Biochemist: One glutamate on the target meets both helices of our 84-residue minibinder. The target is a PAS domain-containing protein from Alphaproteobacteria, possibly just one domain of it.

The target sequence is: MSIGRAAARHKSIVLPPIDLDVTLACEAPEVQAGLAYWREKAAGRPMPLRSDVKPEEIARLLPHLCLFELRKTPAGVELFPRLAGAKFEEVFGPIHNKPLATVLAPEILERWRGGAAAVVELAAPLRLTGNVLHQDKTFIRFEIIMAPLSHDGSEIDMFFLVSHFEMEELSF

The starting binder is: GKEEIREAIKEVEEAIDELTEINDPILLVMSYFSYQVVYGDEVSEETKKKMRETIRELKPISTKLFSEIEKLYQILEKLREMLQ

This is the structural model for those sequences.
Amino acid sequence: MSIGRAAARHKSIVLPPIDLDVTLACEAPEVQAGLAYWREKAAGRPMPLRSDVKPEEIARLLPHLCLFELRKTPAGVELFPRLAGAKFEEVFGPIHNKPLATVLAPEILERWRGGAAAVVELAAPLRLTGNVLHQDKTFIRFEIIMAPLSHDGSEIDMFFLVSHFEMEELSF
Amino acid sequence: GKEEIREAIKEVEEAIDELTEINDPILLVMSYFSYQVVYGDEVSEETKKKMRETIRELKPISTKLFSEIEKLYQILEKLREMLQ
């Protein structure tokens, strides 16, 4: 998966793509704070170690924070939320400690796999924007920073996510 | 007329904001307790059990609040269409 928009692929149902922003033009305060924390913990390295990230240091961000583990399985690569903030789960449903493949529709899952693959290829954070679309939540837009973490300092094996959700407003 | 519709829009927007303000602390408590259950190495298993129980009790309250916010947003969208 190359840099670009993440979209549902190989499905009869076509969903709008997730927009990928390499410039990290973060708008929501909680997303800006998440990116700043990640950069602080990276301390000039390409990414922080997982052990550098201590969510209690940003406790006010916990409703917005997810930690997704990147797992290799016989069926391929799997995303596994080790921590999922309550605001994130309000929108996407209960995903904590469940492989995303078991809780998200295939077309929704493919959007998130595309985003994750882009972060791995870039080895750097991406700002993701789009409409939620999960369970017909078409009125909700998201802004999410998705940034890599590594337990060993070399292999990307986890993602740090901080999210913002808002109801979509019509232009007048 | 359209001025009354604009006033109704304003009142519904305020209701959405108020419900969000009520829901936000609930989401924070749920999120903090979830974090402690998973990563709280100085938290006893007895306390973690109580935290899980609290999360279970708060979840339906937050779910209902979010559902009402979604309904108000749908009403707001209809009111905005009346101004077209």

How do they fit together?

Structural biologist: That glutamate is target E90, which hydrogen bonds to binder N23 and S62 and lies against F66. The binder's first helix covers a largely nonpolar patch including target P55, L62, P63, L83 and A86, while the second reaches target F139 and M167. All structures here are predictions, and every verdict on binding is computed from them, not measured.

Biochemist: What does D24N do in the first round?

Structural biologist: It gives a far poorer predicted binder, with no reliable placement on the target. Binder D24, in the first helix, has no consistent partner in the starting model, so its contacts don't explain this. Asparagine is similar in shape, which suggests that the charge matters.

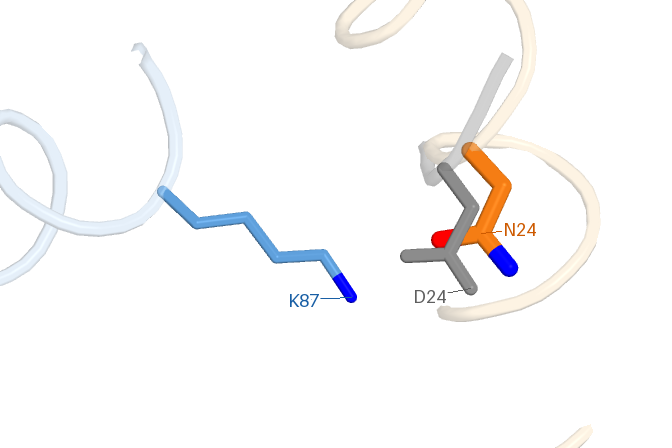
D24N is overlaid on the earlier design's pose near target K87, with the old side chain gray, the new one orange and the target blue. Only one of the repeated predictions is pictured each time, with dashes for its possible hydrogen bonds; the text follows the consensus of the predictions, so the two can differ.

Biochemist: And R80E, on the second helix?

Structural biologist: The modelled interface deteriorates, and the pose becomes uncertain. Binder R80 only grazes target E169, but reversing its charge may turn a weak attraction into repulsion.

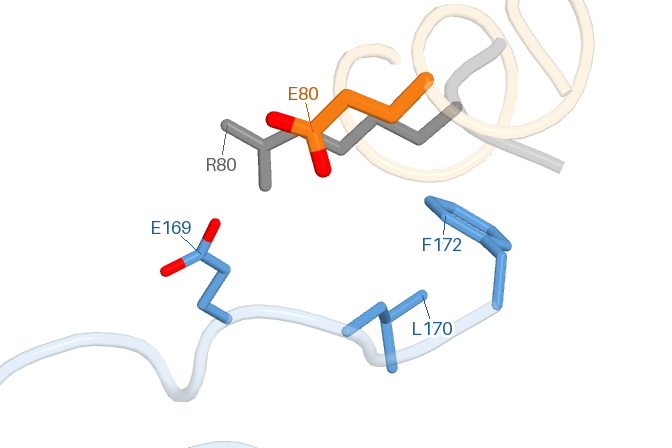
R80E is shown with target E169, L170 and F172.

Biochemist: What about D24W?

Structural biologist: This is a much poorer predicted binder than the start, again without a dependable pose. A small amide and a large ring both fare badly here, pointing to the lost carboxylate as the shared cause. The start remains the best design so far.

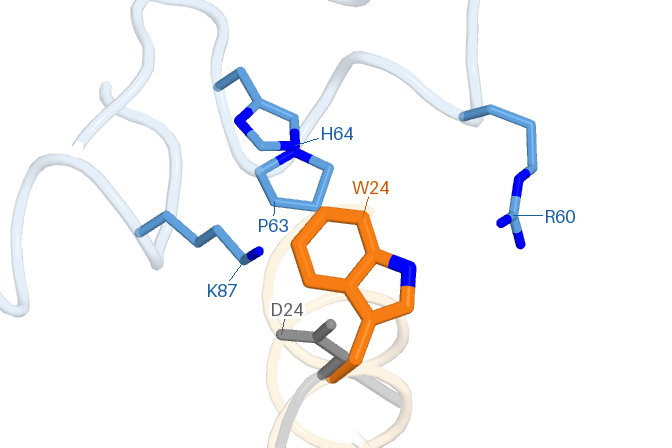
D24W is overlaid on the earlier design's pose beside target R60, P63, H64 and K87.

Biochemist: How does E77F fare?

Structural biologist: The modelled interface improves, and the mutation is carried forward. Binder E77 rested against target L170, whereas F77 lies along M167, E168 and E169. The ring probably adds packing while removing a negative charge from an acidic neighbourhood. Binder E70 also gains a salt bridge to target K137, although binder Y73 loses its contact with F139 and its hydrogen bond to the E168 backbone.

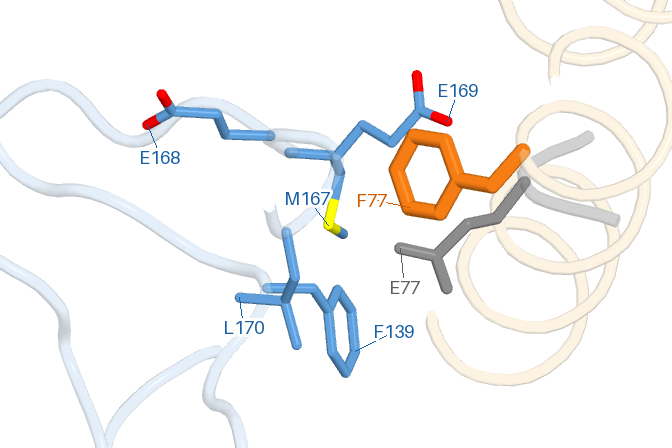
E77F is shown with target F139, M167, E168, E169 and L170.

Biochemist: With F77 in place, what does S34T do?

Structural biologist: Predicted binding is about the same, so S34 stays. The serine skims target L83 and H96 from the first helix. Threonine, with its extra methyl, settles against H96 without evident benefit.

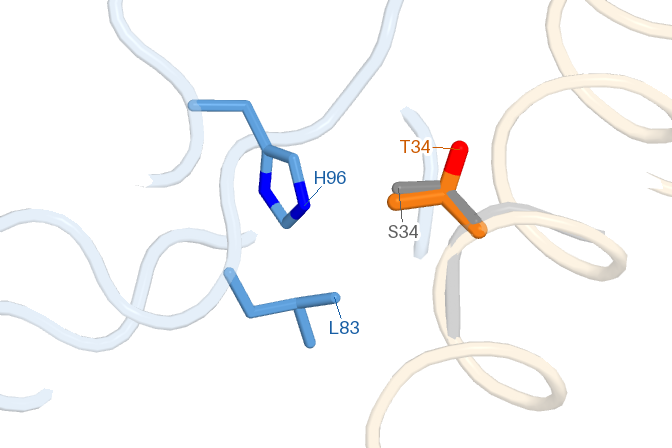
S34T is shown with target L83 and H96.

Biochemist: And S62A?

Structural biologist: The modelled interface deteriorates sharply, leaving no trustworthy pose. Binder S62 hydrogen bonds to target E90 in the starting model, though it makes only light contact in the best design so far. Alanine lacks the hydroxyl, which I suspect matters more than that light contact suggests.

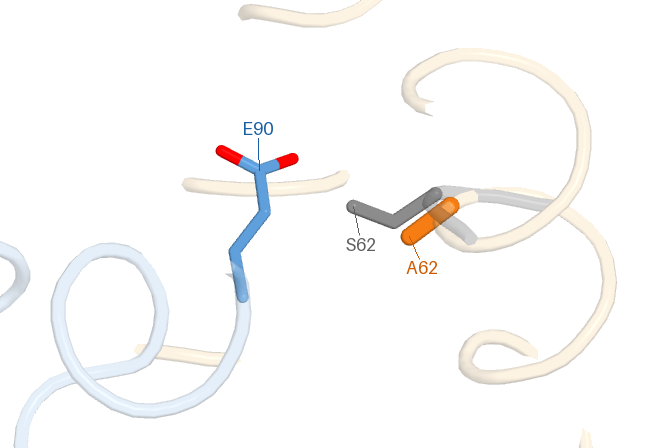
S62A is overlaid on the earlier design's pose next to target E90.

Biochemist: What happens a turn along that helix, with F66K?

Structural biologist: It is a far poorer predicted binder and cannot be placed with confidence. Binder F66 lies against target E90 and M167. Lysine might seem a natural partner for glutamate, but a flexible, charged chain probably cannot replace the ring's broad packing surface.

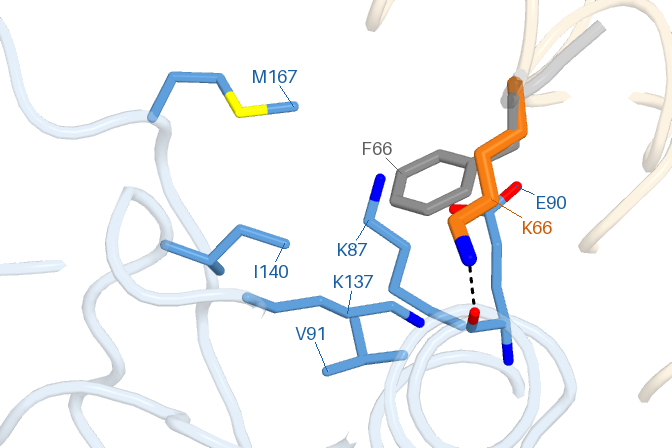
F66K is shown with target K87, E90, V91, K137, I140 and M167.

Biochemist: What about S31Y, in the first helix?

Structural biologist: Here the modelled interface deteriorates severely, and no clear pose emerges. Binder S31 tucks against target L62 and P63 and hydrogen bonds to the backbone of A86. So close to the main chain, there is probably no room for tyrosine.

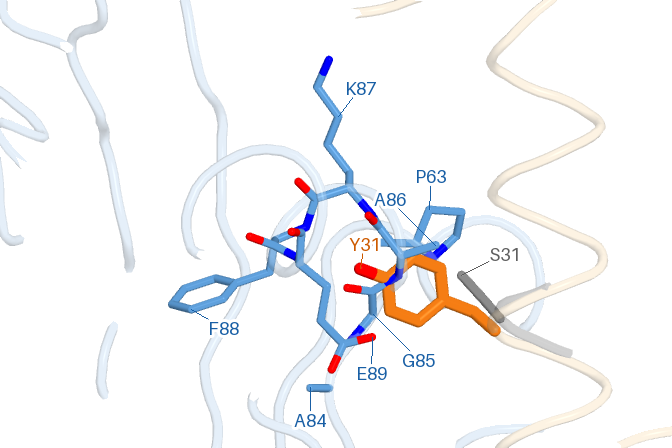
S31Y is overlaid on the earlier design's pose among target P63 and A84 through E89.

Biochemist: How does Y35F compare?

Structural biologist: It is a better predicted binder, making E77F+Y35F the best design so far. Binder Y35 touched target P55, L62 and L83 and hydrogen bonded to E56. F35 gives up E56, keeps the others and adds V53 and L65. Without its hydroxyl, the ring seems to sit more fully in the hydrophobic patch. Binder L27, Y32 and V38 also gain contacts with target P63, P55 and R82, respectively.

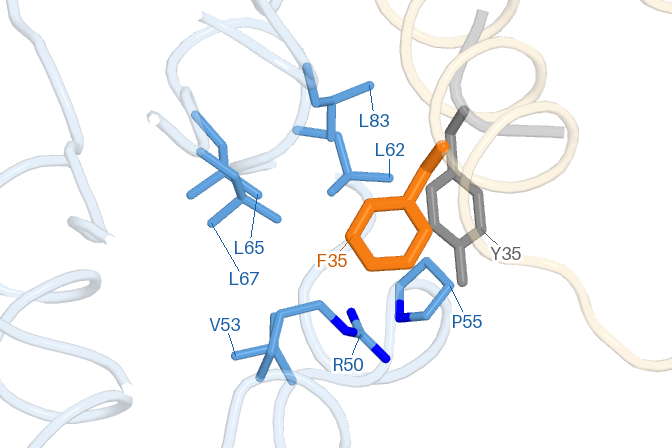
Y35F is shown with target V53, P55, L62, L65 and L83.

Biochemist: What does F66R do on that background?

Structural biologist: The result is a poorer predicted binder. Arginine still lies against target E90 but loses M167. Binder F77 also leaves M167, and the salt bridges from binder K59 to target E89 and binder E70 to target K137 disappear. Together with F66K, this suggests that nonpolar packing suits the position better than positive charge.

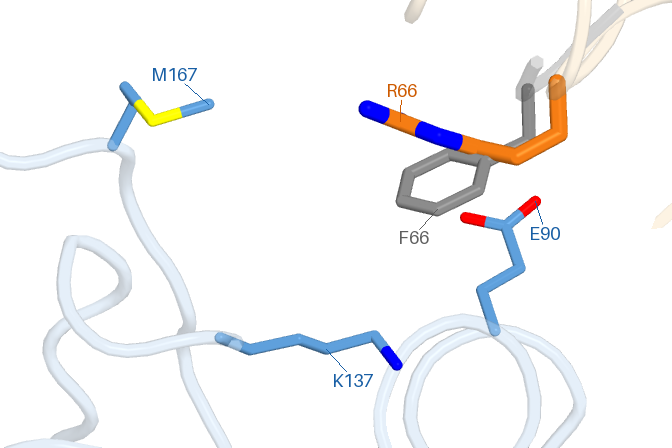
F66R is shown with target E90, K137 and M167.

Biochemist: And the round with Y39W?

Structural biologist: The modelled interface deteriorates. Binder Y39, in the first helix, meets target R50, L67 and L83, and tryptophan keeps these while adding R82 and M158. The local contacts therefore don't explain the decline. The larger ring may shift the binder, since its E81 now comes close to the like charge of target E169.

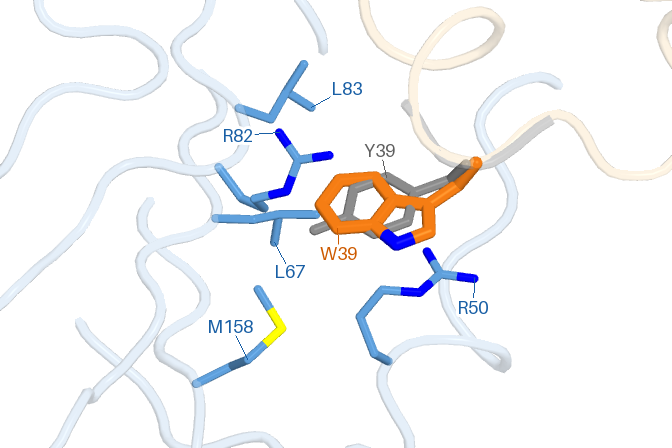
Y39W is shown with target R50, L67, R82, L83 and M158.

Biochemist: What about V38I next door?

Structural biologist: The modelled interface is essentially unchanged in quality. Binder V38 leans on target R82, and isoleucine reaches L83 as well. That brings no clear advantage, so valine stays.

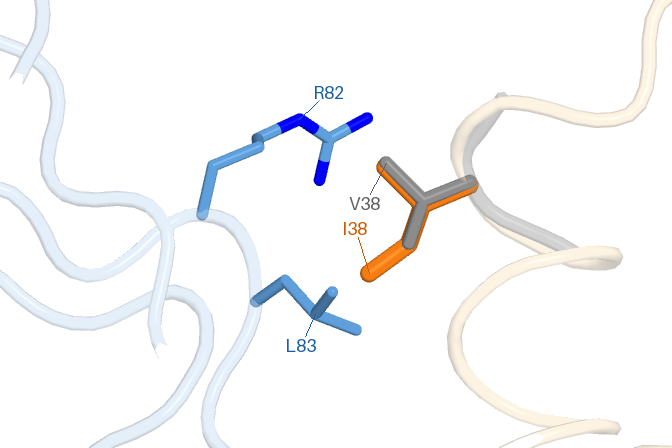
V38I is shown with target R82 and L83.

Biochemist: How does Y39D turn out?

Structural biologist: It makes a poorer predicted binder. Aspartate forms a salt bridge with target R50 but gives up the ring's packing against L67 and L83. Binder V38 picks up L83, yet binder L27, F35 and K59 lose target P63, V53 and E89, respectively. With tryptophan also behind, tyrosine seems to offer a suitable amount of nonpolar bulk.

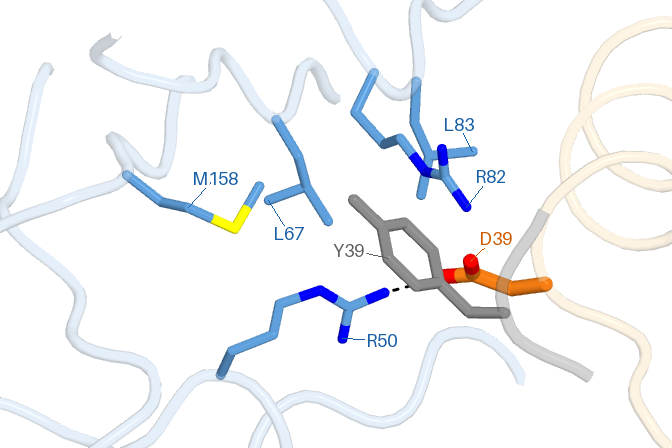
Y39D is shown with target R50, L67, R82, L83 and M158.

Biochemist: And L27D?

Structural biologist: The modelled interface improves, so E77F+Y35F+L27D becomes the best design so far. Binder L27, in the first helix, lay against target P63, A86, K87 and E90. Aspartate keeps P63 and A86 and forms a salt bridge with K87, which apparently outweighs having the negative E90 nearby. Unlike Y39D, it adds a charge pair while preserving the nonpolar partners.

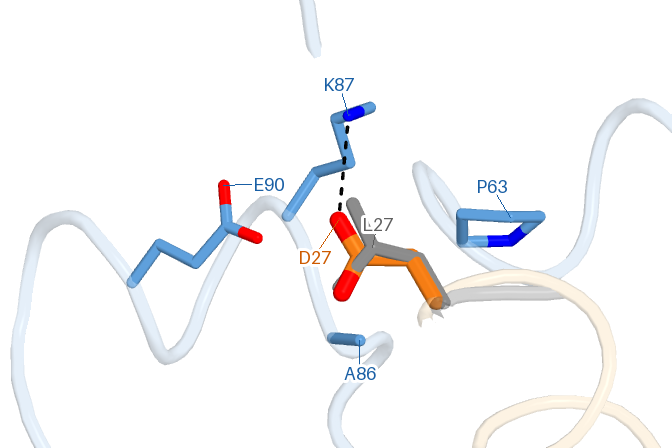
L27D is shown with target P63, A86, K87 and E90.

Biochemist: What does V38Q bring?

Structural biologist: It is neither a better nor a poorer predicted binder, and isn't kept. Glutamine rests against target R82 as valine does. Given the isoleucine result, this position looks tolerant.

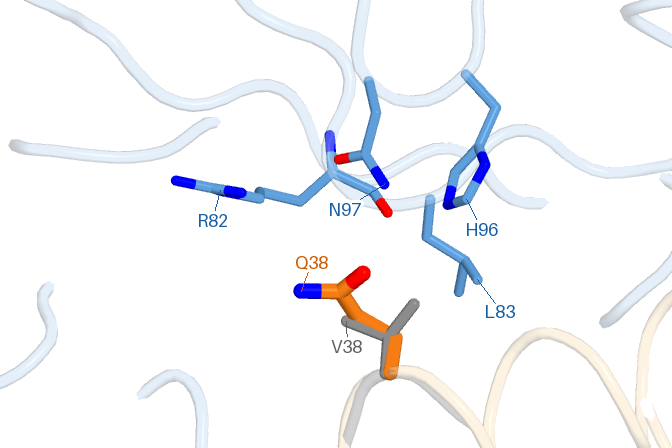
V38Q is shown with target R82, L83, H96 and N97.

Biochemist: How about Q74F, on the second helix?

Structural biologist: Predicted binding holds about level, and Q74 stays. The glutamine touches target F139, whereas phenylalanine finds no lasting partner. That contact probably contributes little, and a nearby aromatic ring doesn't guarantee stacking.

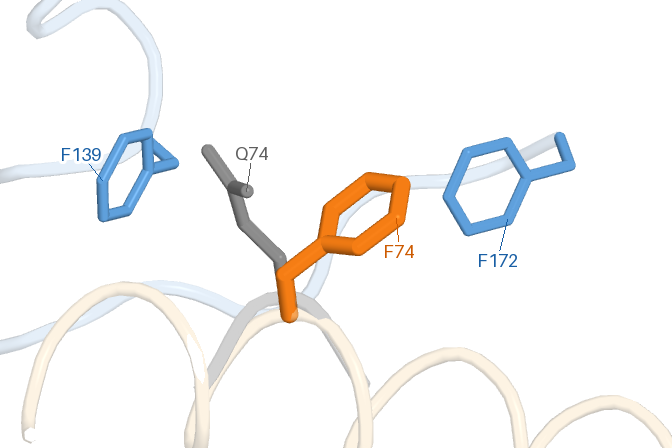
Q74F is shown with target F139 and F172.

Biochemist: What happens with S31I?

Structural biologist: It yields a far poorer predicted binder. Isoleucine meets target L62 and G85 but loses P63 and the hydrogen bond to the A86 backbone. Binder N23 and S62 lose their hydrogen bonds to target E90, and binder D27 its bridge to K87. As with tyrosine, the likely problem is bulk, here prying the neighbouring polar contacts apart.

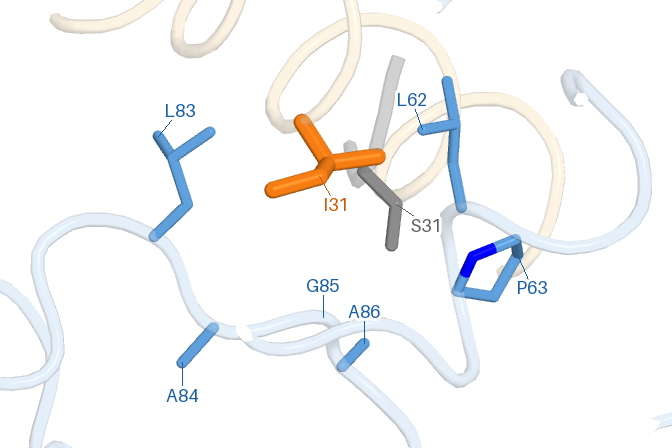
S31I is shown with target L62, P63, L83, A84, G85 and A86.

Biochemist: And K59H?

Structural biologist: The modelled interface fares about the same, so K59 stays. This second-helix lysine forms a salt bridge with target E89, while histidine makes no stable contact. The bridge appears dispensable.

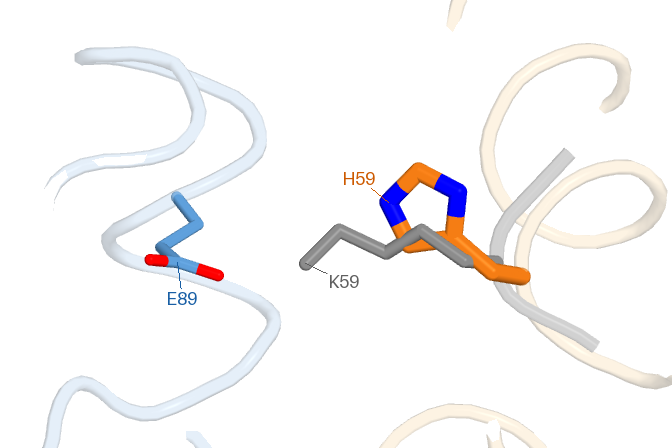
K59H is shown with target E89.

Biochemist: Which design ranks highest overall?

Structural biologist: L27D+Y35F+E77F, a far better predicted binder than the start, with a confidently modelled interface. In it, binder D24 also forms a salt bridge with target K87, a possible clue to that aspartate's sensitivity.

Its sequence is: GKEEIREAIKEVEEAIDELTEINDPIDLVMSYFSFQVVYGDEVSEETKKKMRETIRELKPISTKLFSEIEKLYQILFKLREMLQ

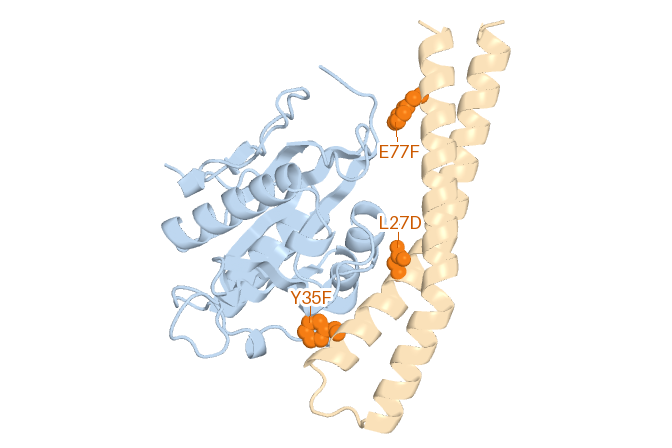
The whole complex is shown with the target pale blue, the binder pale orange and the side chains of L27D+Y35F+E77F as orange spheres.

Biochemist: So what does this target want from a binder?

Structural biologist: On the binder's first helix, the predictions favor phenylalanine at 35 for the hydrophobic patch of target V53, P55, L62, L65 and L83, with tyrosine at 39 beside it. They favor a small serine at 31, bonded to the target A86 backbone, and aspartates at 24 and 27 facing target K87. On the second helix, they favor a hydroxyl at 62, joining binder N23 at target E90, and phenylalanines at 66 and 77 against target M167.

Binder positions 34, 38, 59 and 74 tolerate the mutations tried. The predictions argue against bulk at 31, losing the charge at 24 or the hydroxyl at 62, positive charge at 66, tryptophan or aspartate at 39, and acidic residues at 77 or 80, near target E168 and E169.